# Binder notes: CopG family transcriptional regulator, Thermoprotei

The binder covers a surface made of one helix and one strand of the target, a CopG family transcriptional regulator from Thermoprotei. The helix offers acids, an isoleucine and aromatic side chains. The strand offers an exposed backbone edge with a phenylalanine near its start and an acid at its far end. The binder is a 93-residue minibinder.

Target sequence: MPVISISIPGTLLEKVDKYIAEHGYTSRSEFVREALREYIAFQSPELAFSNGRVYGVLIALTDHGSAPAVDEKVIETIHFYQPLVRSFYHQLLEEGWRLNIAVVEAPWSKVVEILKSLRRSRGVEKAWFVPIGPG

Starting binder sequence: SPGEVIPMPVRHLDRNGNLLPTDELYLRVEVDEEDAEEAIEFALERAREWLRRKGLDPDEFKFRPRLIRSPDGEALYVSIRMEITPEEAEKVQ

Backbone model:
């Protein structure tokens, strides 16, 4: 079994150790292996959705305050993949943050393309997809 | 396909989750004309026809068109942004 070393901020490590103690993990290594396994399955559901289509919610957190054009760019990026988008909501948050929410039905490969494009866009702080269905 | 109008209504919510009084509608029209002025004119005509089929008067809207290359670089389209009321949004769904 290969061994790697990683650097983790102290405040994050404290949270990890607390979670380990509260949830019955036997070690940091056990927790990290499980967390990586779950993250890969969540972010690459093509392993769980072999027929290639997913239904779910695509979410983008944007910093409108520092990048006012970002929201239109996000909307246009997601819109390019129509008819894959079922509905779109733009939620105002505090301090110029915005939450962009799209219900999509699409091949997983297209969801990956959308996420990559959003993550490269200036002002997109985070983008992710929450699958609905098997996986 | 060039000339097809693809709508995406966008609902705007305030910080408390209440609908704002104005939604937006984005129309996407694929074009094969690289001259921006001609491509926009073509897309606006398609958008006006589309709105009429939905029972809406195109003259009541302010269109904000932009010629855009697709993220993969393989297509051109015109994105047409406009403000709509929530009632109008119901008609286009």
């Amino acid at each position: 079994m290969p061994v790697i070393s990683i650097s983790i901020p102290g405040t994050l490590l404290e949270k990890v150790d607390k979670y380990i103690a509260e949830h019955g993990y036997t070690s940091r290594s056990e927790f990290v292996r499980e967390a990586l396994r779950e993250y890969i399955a969540f972010q690459s559901p093509e392993l769980a959705f072999s027929n290639g289509r997913v239904y779910g919610v695509l979410i983008a957190l944007t910093d409108h305050g520092s990048a006012p054009a970002v929201d239109e760019k996000v909307i246009e990026t997601i819109h390019f993949y129509q008819p894959l988008v079922r509905s779109f909501y733009h939620q105002l948050l505090e301090e110029g943050w915005r939450l962009n929410i799209a219900v999509v039905e699409a091949p997983w490969s297209k969801v990956v393309e959308i996420l990559k494009s959003l993550r490269r866009s200036r002002g997109v702080e985070k983008a992710w997809f929450v699958p609905i269905g098997p996986g | 396909s060039p000339g097809e109008v693809i709508p995406m209504p966008v609902r705007h919510l305030d910080r408390n989750g209440n609908l704002l009084p104005t939604d937006e509608l984005y129309l996407r029209v694929e074009v094969d004309e690289e001259d921006a002025e001609e491509a926009i004119e073509f897309a606006l005509e398609r958008a006006r026809e589309w709105l009429r089929r939905k029972g809406l008067d195109p003259d009541e809207f302010k269109f904000r068109p932009r010629l855009i290359r697709s993220p993969d670089g393989e297509a051109l389209y015109v994105s047409i942004r406009m403000e709509i009321t929530p009632e109008e949004a119901e008609k286009v769904q």

On the target, the helix contributes E72, I75, E76, H79 and F80, a loop adds Q82 and V85, and the strand runs from F88 to E94. The binder's first strand lies along that target strand: R11 and L13 pair with it backbone to backbone, while M8 and V10 reach I75 and F88. Binder residues Y26, R28, R66 and R81 face the helix, and S70, P71 and Y77 gather around F80.

Nothing here has been measured in a laboratory: the structures and the effects on binding are all computer predictions. Each step below makes one or two swaps in the parent, the best design so far, and compares the result with it.

## Step 1: M8V

M8 sits on the binder's first strand and packs against the target's I75, H79, V85 and F88. The swap replaces a long, flexible side chain with a shorter, branched one.

Predicted affinity falls, and the parent stays. The model no longer places the binder with confidence, so no contacts can be read for V8. A likely reason is size: valine is too short to fill the same greasy space.

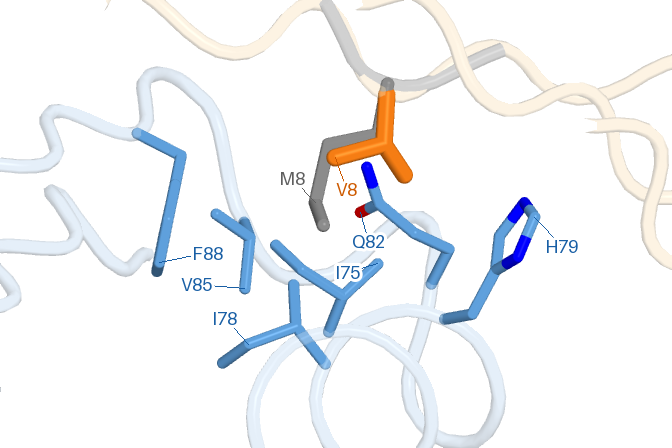
Close-up of M8V, with the old side chain in gray, the new one in orange and target residues including I75, H79, V85 and F88 in blue. The close-ups each come from a single predicted structure, whose polar contacts are dashed; the text counts only contacts that most of the models share.

## Step 2: D14N/P71I

Two loop positions change together. D14 makes a hydrogen bond from its backbone to the target's Q91, and P71 packs on the target's F80. The first swap removes a negative charge; the second exchanges one nonpolar side chain for another.

The pair is predicted to weaken binding, so the parent is kept. Neither new residue has a dependable position in the model. The old contacts don't explain the result: asparagine still has a backbone, and isoleucine could still meet F80. Which swap does the harm is unknown.

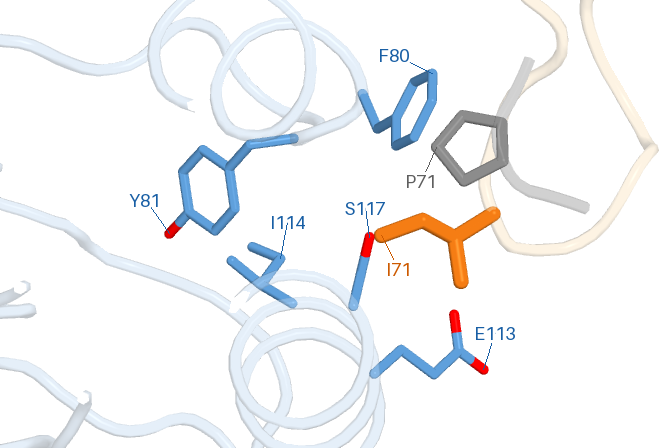
Close-up of P71I beside the target's F80, Y81, E113, I114 and S117.

## Step 3: V10A/H12R

Both positions are on the binder's first strand. V10 packs on the target's I75 and F88, and H12 packs on H90. Alanine trims the first side chain, while arginine makes the second longer and positively charged.

The predicted effect is negative, and the parent carries on. A10 keeps F88 but loses I75, whereas R12 still packs on H90. The smaller side chain at position 10 probably contributes, though the two swaps aren't separated.

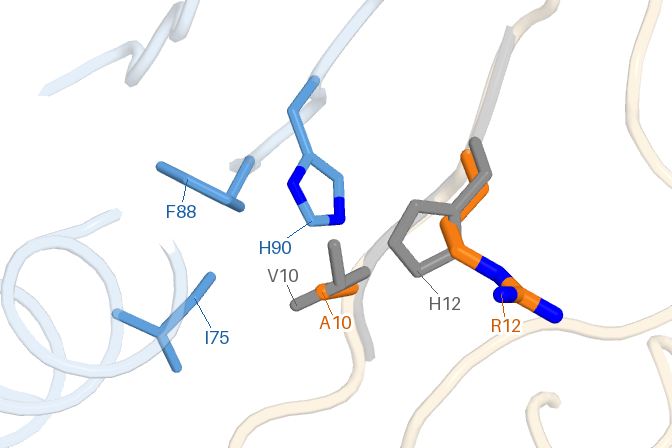
Close-up of V10A/H12R with the target's I75, F88 and H90.

## Step 4: Y26N/D72L

Y26, on the binder's second strand, packs on the target's E72 and I75. D72, in a loop, only grazes F80. Here a large aromatic residue becomes a small polar one, and an acid becomes a greasy leucine.

Predicted affinity is much lower, and the parent is unchanged. The interface is no longer modelled reliably at either position. Asparagine has no ring to cover I75, which may be part of the loss, but L72 arrives at the same time and can't be cleared.

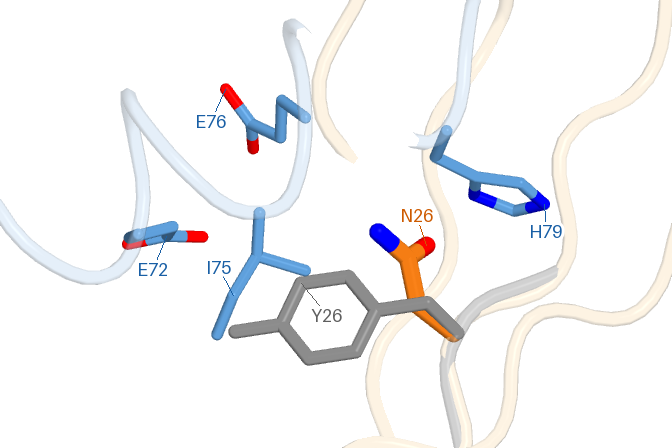
Close-up of Y26N, laid onto the parent's pose, with the target's E72, I75, E76 and H79.

## Step 5: L27T

L27 lies between Y26 and R28 on the binder's second strand and has only a slight contact with the target's H79. Threonine is smaller and more polar.

This single swap is predicted to diminish binding by a large margin, so the parent stays. T27 has no trustworthy placement. So faint a contact can't account for such a drop. Perhaps the greasy leucine matters more to the binder's own fold than to the target.

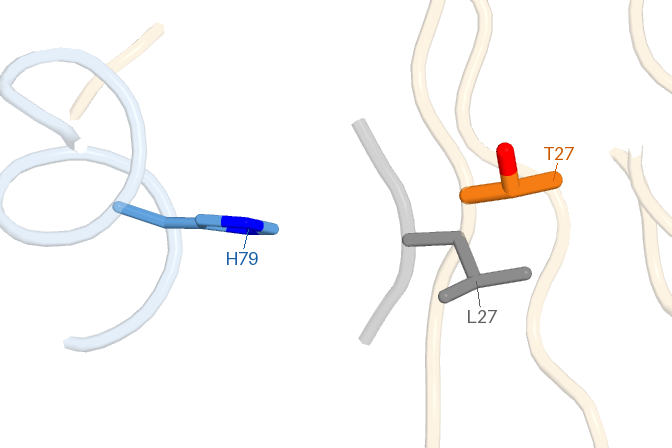
Close-up of L27T, laid onto the parent's pose, next to the target's H79.

## Step 6: H12F/R28E

H12 packs on the target's H90. R28, on the second strand, packs on H79 and F80, and its side chain hydrogen-bonds to the backbone of H79. The swaps put an aromatic ring at position 12 and reverse the charge at position 28.

Binding is predicted to be far weaker, and the parent holds its place. No contacts can be read with confidence for F12 or E28. A negative charge at 28 would sit near the target's acidic E76, so repulsion is a plausible cause, but F12 may share the blame.

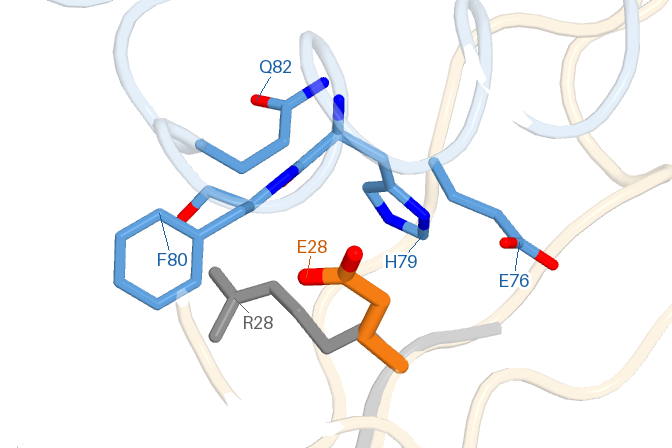
Close-up of R28E, laid onto the parent's pose, with the target's E76, H79, F80 and Q82.

## Step 7: Y26E/R28K

These neighbors on the second strand both face the target's helix: Y26 packs on E72 and I75, and R28 holds H79 and F80. Glutamate brings a negative charge to position 26, while lysine keeps the positive charge at 28.

Predicted affinity falls steeply, leaving the parent in place. The model gives no dependable contacts for either residue. Glutamate facing the target's E72 sets like charge against like, which makes it the likelier problem. Even so, the pair doesn't show whether lysine is tolerated.

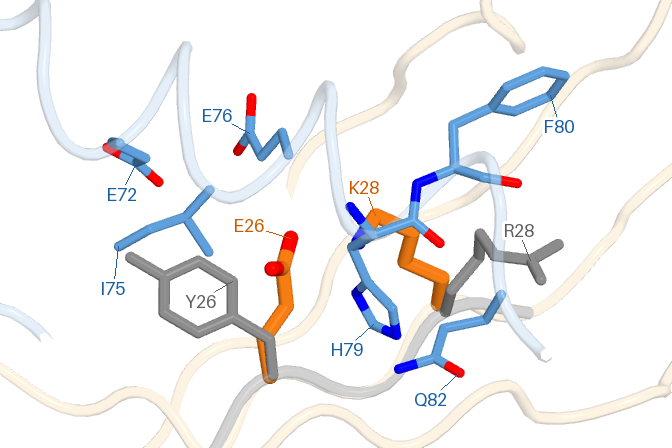
Close-up of Y26E/R28K, laid onto the parent's pose, with the target's E72, I75, E76, H79, F80 and Q82.

## Step 8: N16R

N16 is in the loop after the binder's first strand and has no lasting contact with the target. Arginine is longer and adds a positive charge.

The predicted effect is positive, and N16R becomes the new parent. R16 makes only a fleeting contact with the target's Q91, too little to explain the gain. The added charge may be drawn toward the acidic E94 nearby, but that is a guess.

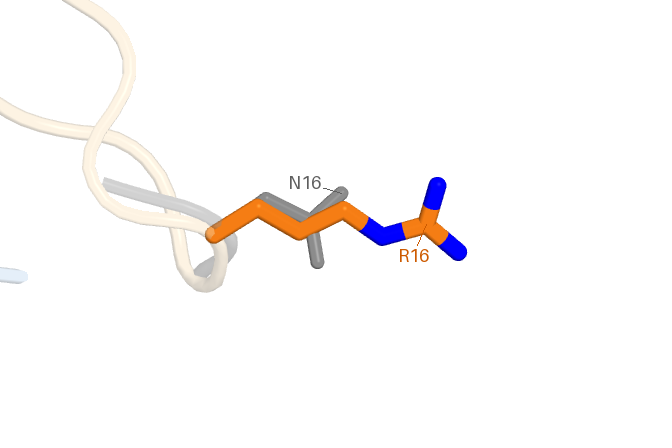
Close-up of N16R, where no target residue is close enough to be drawn.

## Step 9: I6V/R28T

I6, at the start of the first strand, makes a backbone hydrogen bond to the target's H79 and packs on Q82. In this parent R28 packs on H79 and Q82. Valine is slightly smaller than isoleucine; threonine is much shorter than arginine and uncharged.

The pair is predicted to weaken binding, so N16R remains the parent. V6 keeps both contacts of I6. T28 hydrogen-bonds to H79 but no longer packs on Q82. The visible loss is therefore at position 28, where threonine's short reach may be the reason.

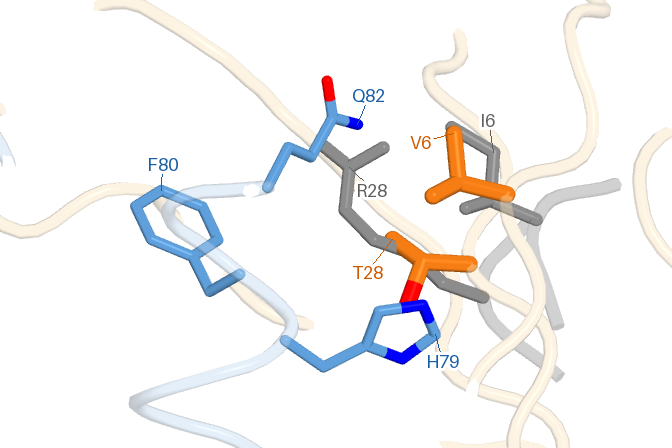
Close-up of I6V/R28T with the target's H79, F80 and Q82.

## Step 10: S70L

S70 is a small loop residue that packs on the target's F80. Leucine is larger and greasy.

Predicted affinity drops sharply, and the parent is retained. L70 can't be placed with confidence. An oily side chain might be expected to suit F80, so the likely trouble is bulk, where a small residue fits.

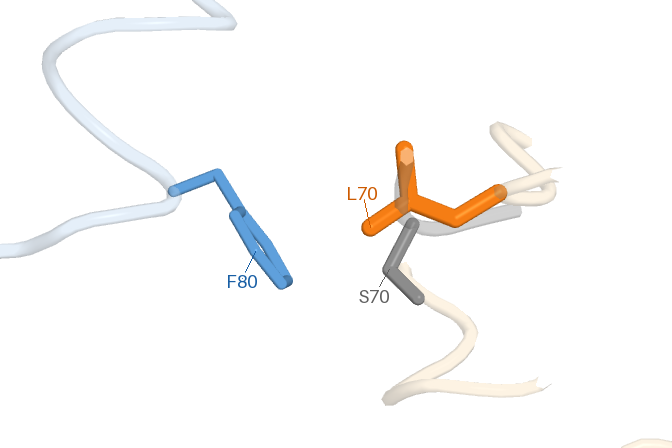
Close-up of S70L, laid onto the parent's pose, against the target's F80.

## Step 11: H12F/R15P

H12 packs on the target's H90. R15, in the loop that follows, packs on L92 and L93 and forms a salt bridge with E94. The swaps replace histidine with a greasier ring and arginine with uncharged proline.

Computed binding is much poorer, and the parent doesn't change. Both new residues lack a reliable position. Proline can't form the salt bridge to E94, a probable cost, although F12 is present too and its share is unknown.

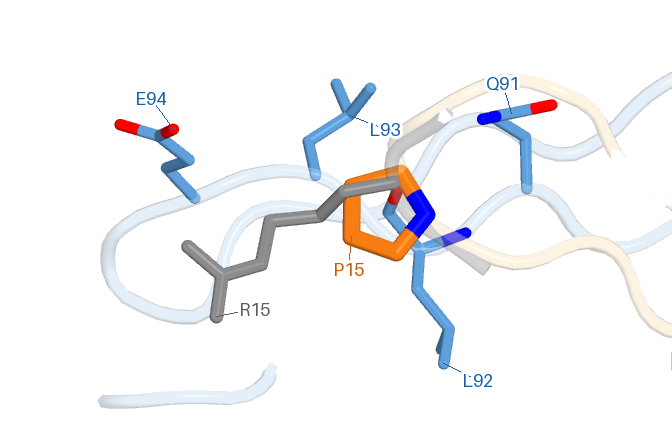
Close-up of R15P with the target's Q91, L92, L93 and E94.

## Step 12: R28Y

R28 is changed alone here. In the parent it packs on the target's H79 and Q82. Tyrosine exchanges the positive charge for an aromatic ring.

The swap is predicted to diminish binding, and the parent stays. Y28 packs on I75, E76 and H79, so contact isn't lacking. Meanwhile the binder's I6 packs on H79 but loses its backbone hydrogen bond to it. The bulky ring may disturb that neighboring bond.

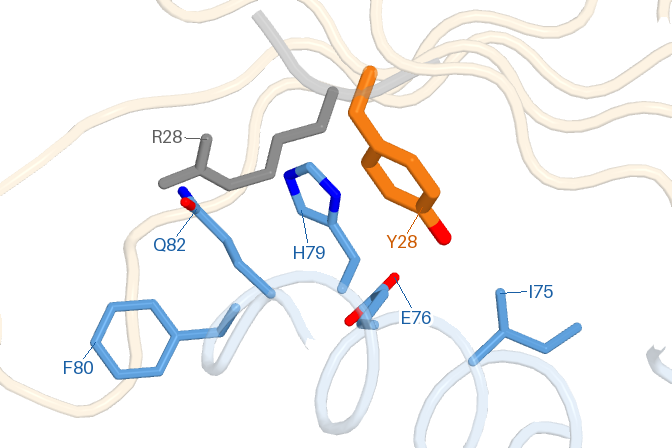
Close-up of R28Y with the target's I75, E76, H79, F80 and Q82.

## Step 13: R11I/I68F

R11, on the first strand, pairs through its backbone with the target's F88 and H90 and packs on Y89. I68, on the third strand, packs on E76. One swap removes a charge, and the other puts in a larger ring.

Predicted affinity is lower, so the parent is kept. I11 retains every contact of R11, while F68 has no steady contact with the target. The lost touch on E76 is the visible difference, perhaps because the larger ring fits poorly, but R11's missing charge could also count.

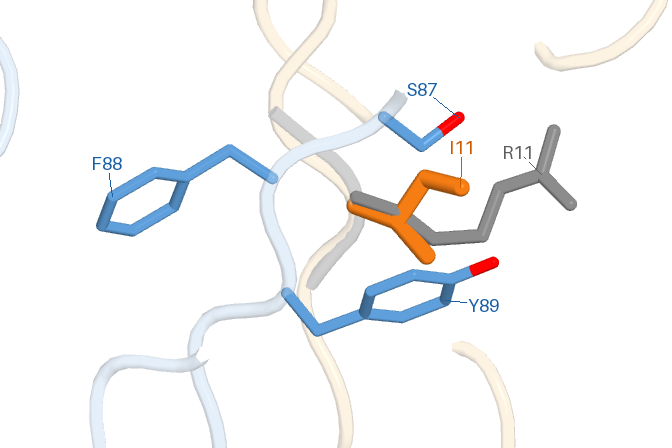
Close-up of R11I with the target's S87, F88 and Y89.

## Step 14: R28V/Y77L

R28 packs on the target's H79 and Q82, and Y77, on the fourth strand, packs on F80. Valine is short and uncharged, and leucine is greasy but has no ring.

The predicted effect is strongly negative; the parent survives. Neither position can be read reliably in the model. Losing arginine's length and charge, and tyrosine's ring against F80, could each hurt, and the step doesn't divide the loss between them.

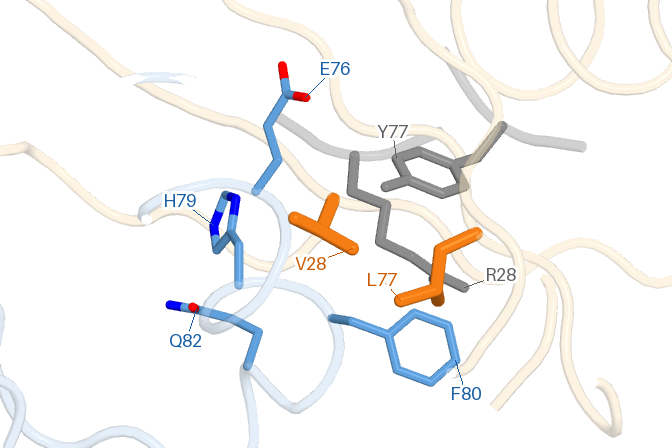
Close-up of R28V/Y77L with the target's E76, H79, F80 and Q82.

## Step 15: V10A/R81D

V10 packs on the target's I75 and F88. R81, on the fourth strand, forms a salt bridge with E72. Alanine shrinks the first side chain, and aspartate reverses the second one's charge.

The pair is predicted to weaken binding greatly, and the parent goes on unchanged. No confident contacts remain for A10 or D81. Aspartate opposite the target's E72 would turn attraction into repulsion, the likelier main cause, though A10 may add to it.

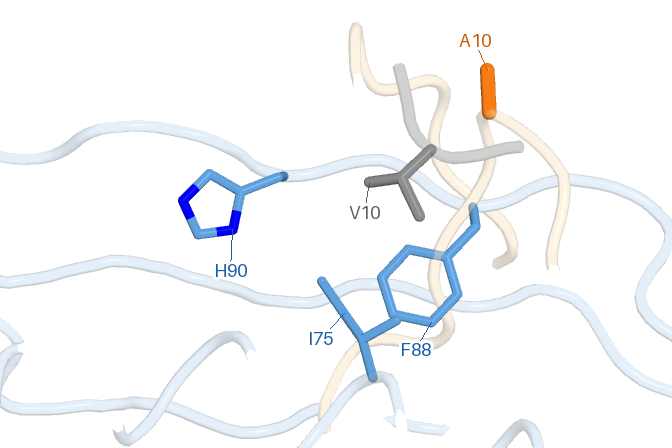
Close-up of V10A, laid onto the parent's pose, with the target's I75, F88 and H90.

## Step 16: I6V/K62E

I6 holds the target's H79 through a backbone hydrogen bond and packs on Q82. K62 is in a loop and has no steady contact with the target. Valine trims the first side chain slightly; glutamate reverses the charge at the second.

Predicted affinity rises, and this pair joins N16R in the new parent. V6 keeps both contacts, and E62 still touches nothing. Elsewhere, the binder's P7 gains a backbone hydrogen bond to Q82, M8 packs on Q82, and R28's side chain bonds to the backbone of H79. These gains fit the improvement, but they can't be assigned to either swap.

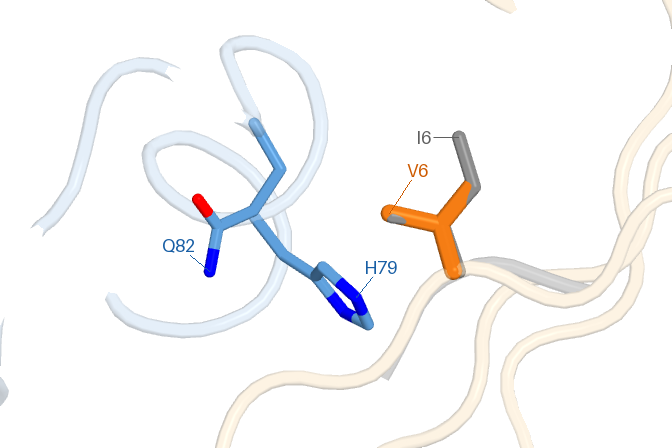
Close-up of I6V with the target's H79 and Q82.

## Step 17: P9I/E24S

P9, on the first strand, has only a marginal contact with the target's F88. E24, on the second strand, has no steady contact. Isoleucine is greasier and larger than proline, and serine removes a negative charge.

The pair is predicted to boost binding, and it is carried forward. I9 touches F88 as lightly as before, and S24 makes no contact. The binder even loses P7's backbone bond to Q82 and R66's salt bridge with E72, so the contacts don't explain the gain. Isoleucine generally suits a strand better than proline, which may help.

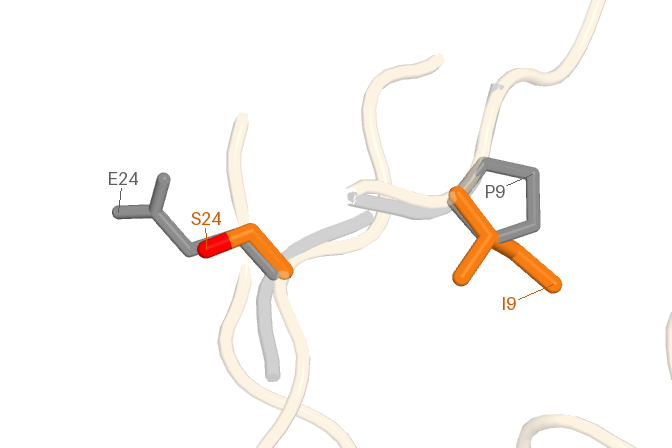
Close-up of P9I/E24S, where no target residue is close enough to be drawn.

## The final design

The best design overall is the one from step 17. It carries I6V, P9I, N16R, E24S and K62E, and its predicted affinity is far higher than that of the starting binder.

Final binder sequence: SPGEVVPMIVRHLDRRGNLLPTDSLYLRVEVDEEDAEEAIEFALERAREWLRRKGLDPDEFEFRPRLIRSPDGEALYVSIRMEITPEEAEKVQ

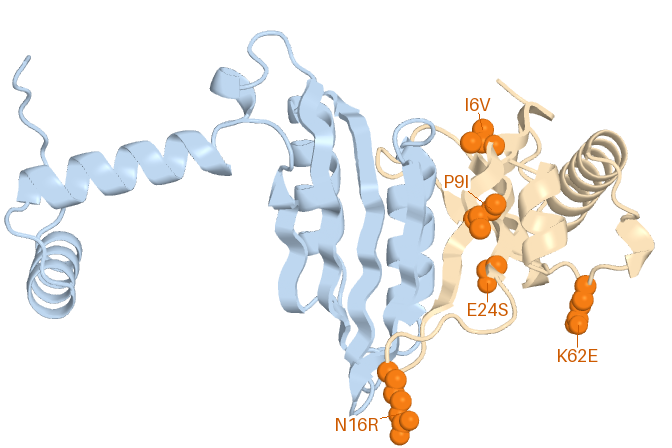
The whole final complex, with the target in pale blue, the binder in pale orange and the side chains that differ from the start as orange spheres.

## What this target wants from a binder

The predictions favor a first strand that pairs with the target's strand from F88 to H90 and on to L92, with greasy side chains over I75 and F88. At position 8, long methionine is preferred to valine. At position 10, valine looks better than alanine, though alanine is only tried in pairs. Position 6 accepts valine, since its hold on H79 comes from the backbone.

Facing the helix, the acids E72 and E76 call for positive or neutral partners. R81 pairs with E72, and the one negative charge tried there comes with a large predicted loss. Y26 seems to need its ring, as both replacements do badly, each alongside another swap. Arginine is the best residue tried at 28: tyrosine alone is worse, and glutamate, lysine, threonine and valine all appear in losing pairs. R15 likewise suits E94, on the evidence of one paired swap.

Around F80, the predictions favor small S70 over leucine, and probably the ring of Y77. L27 is best left alone despite its faint contact. Phenylalanine at position 12 appears only in poor pairs, so it's a doubtful choice rather than a proven fault.

Finally, the predicted gains all include swaps at positions with little or no contact: 16, 62, 9 and 24. The predictions favor keeping the main contacts and looking for improvement around their edges, even where the reason remains unclear.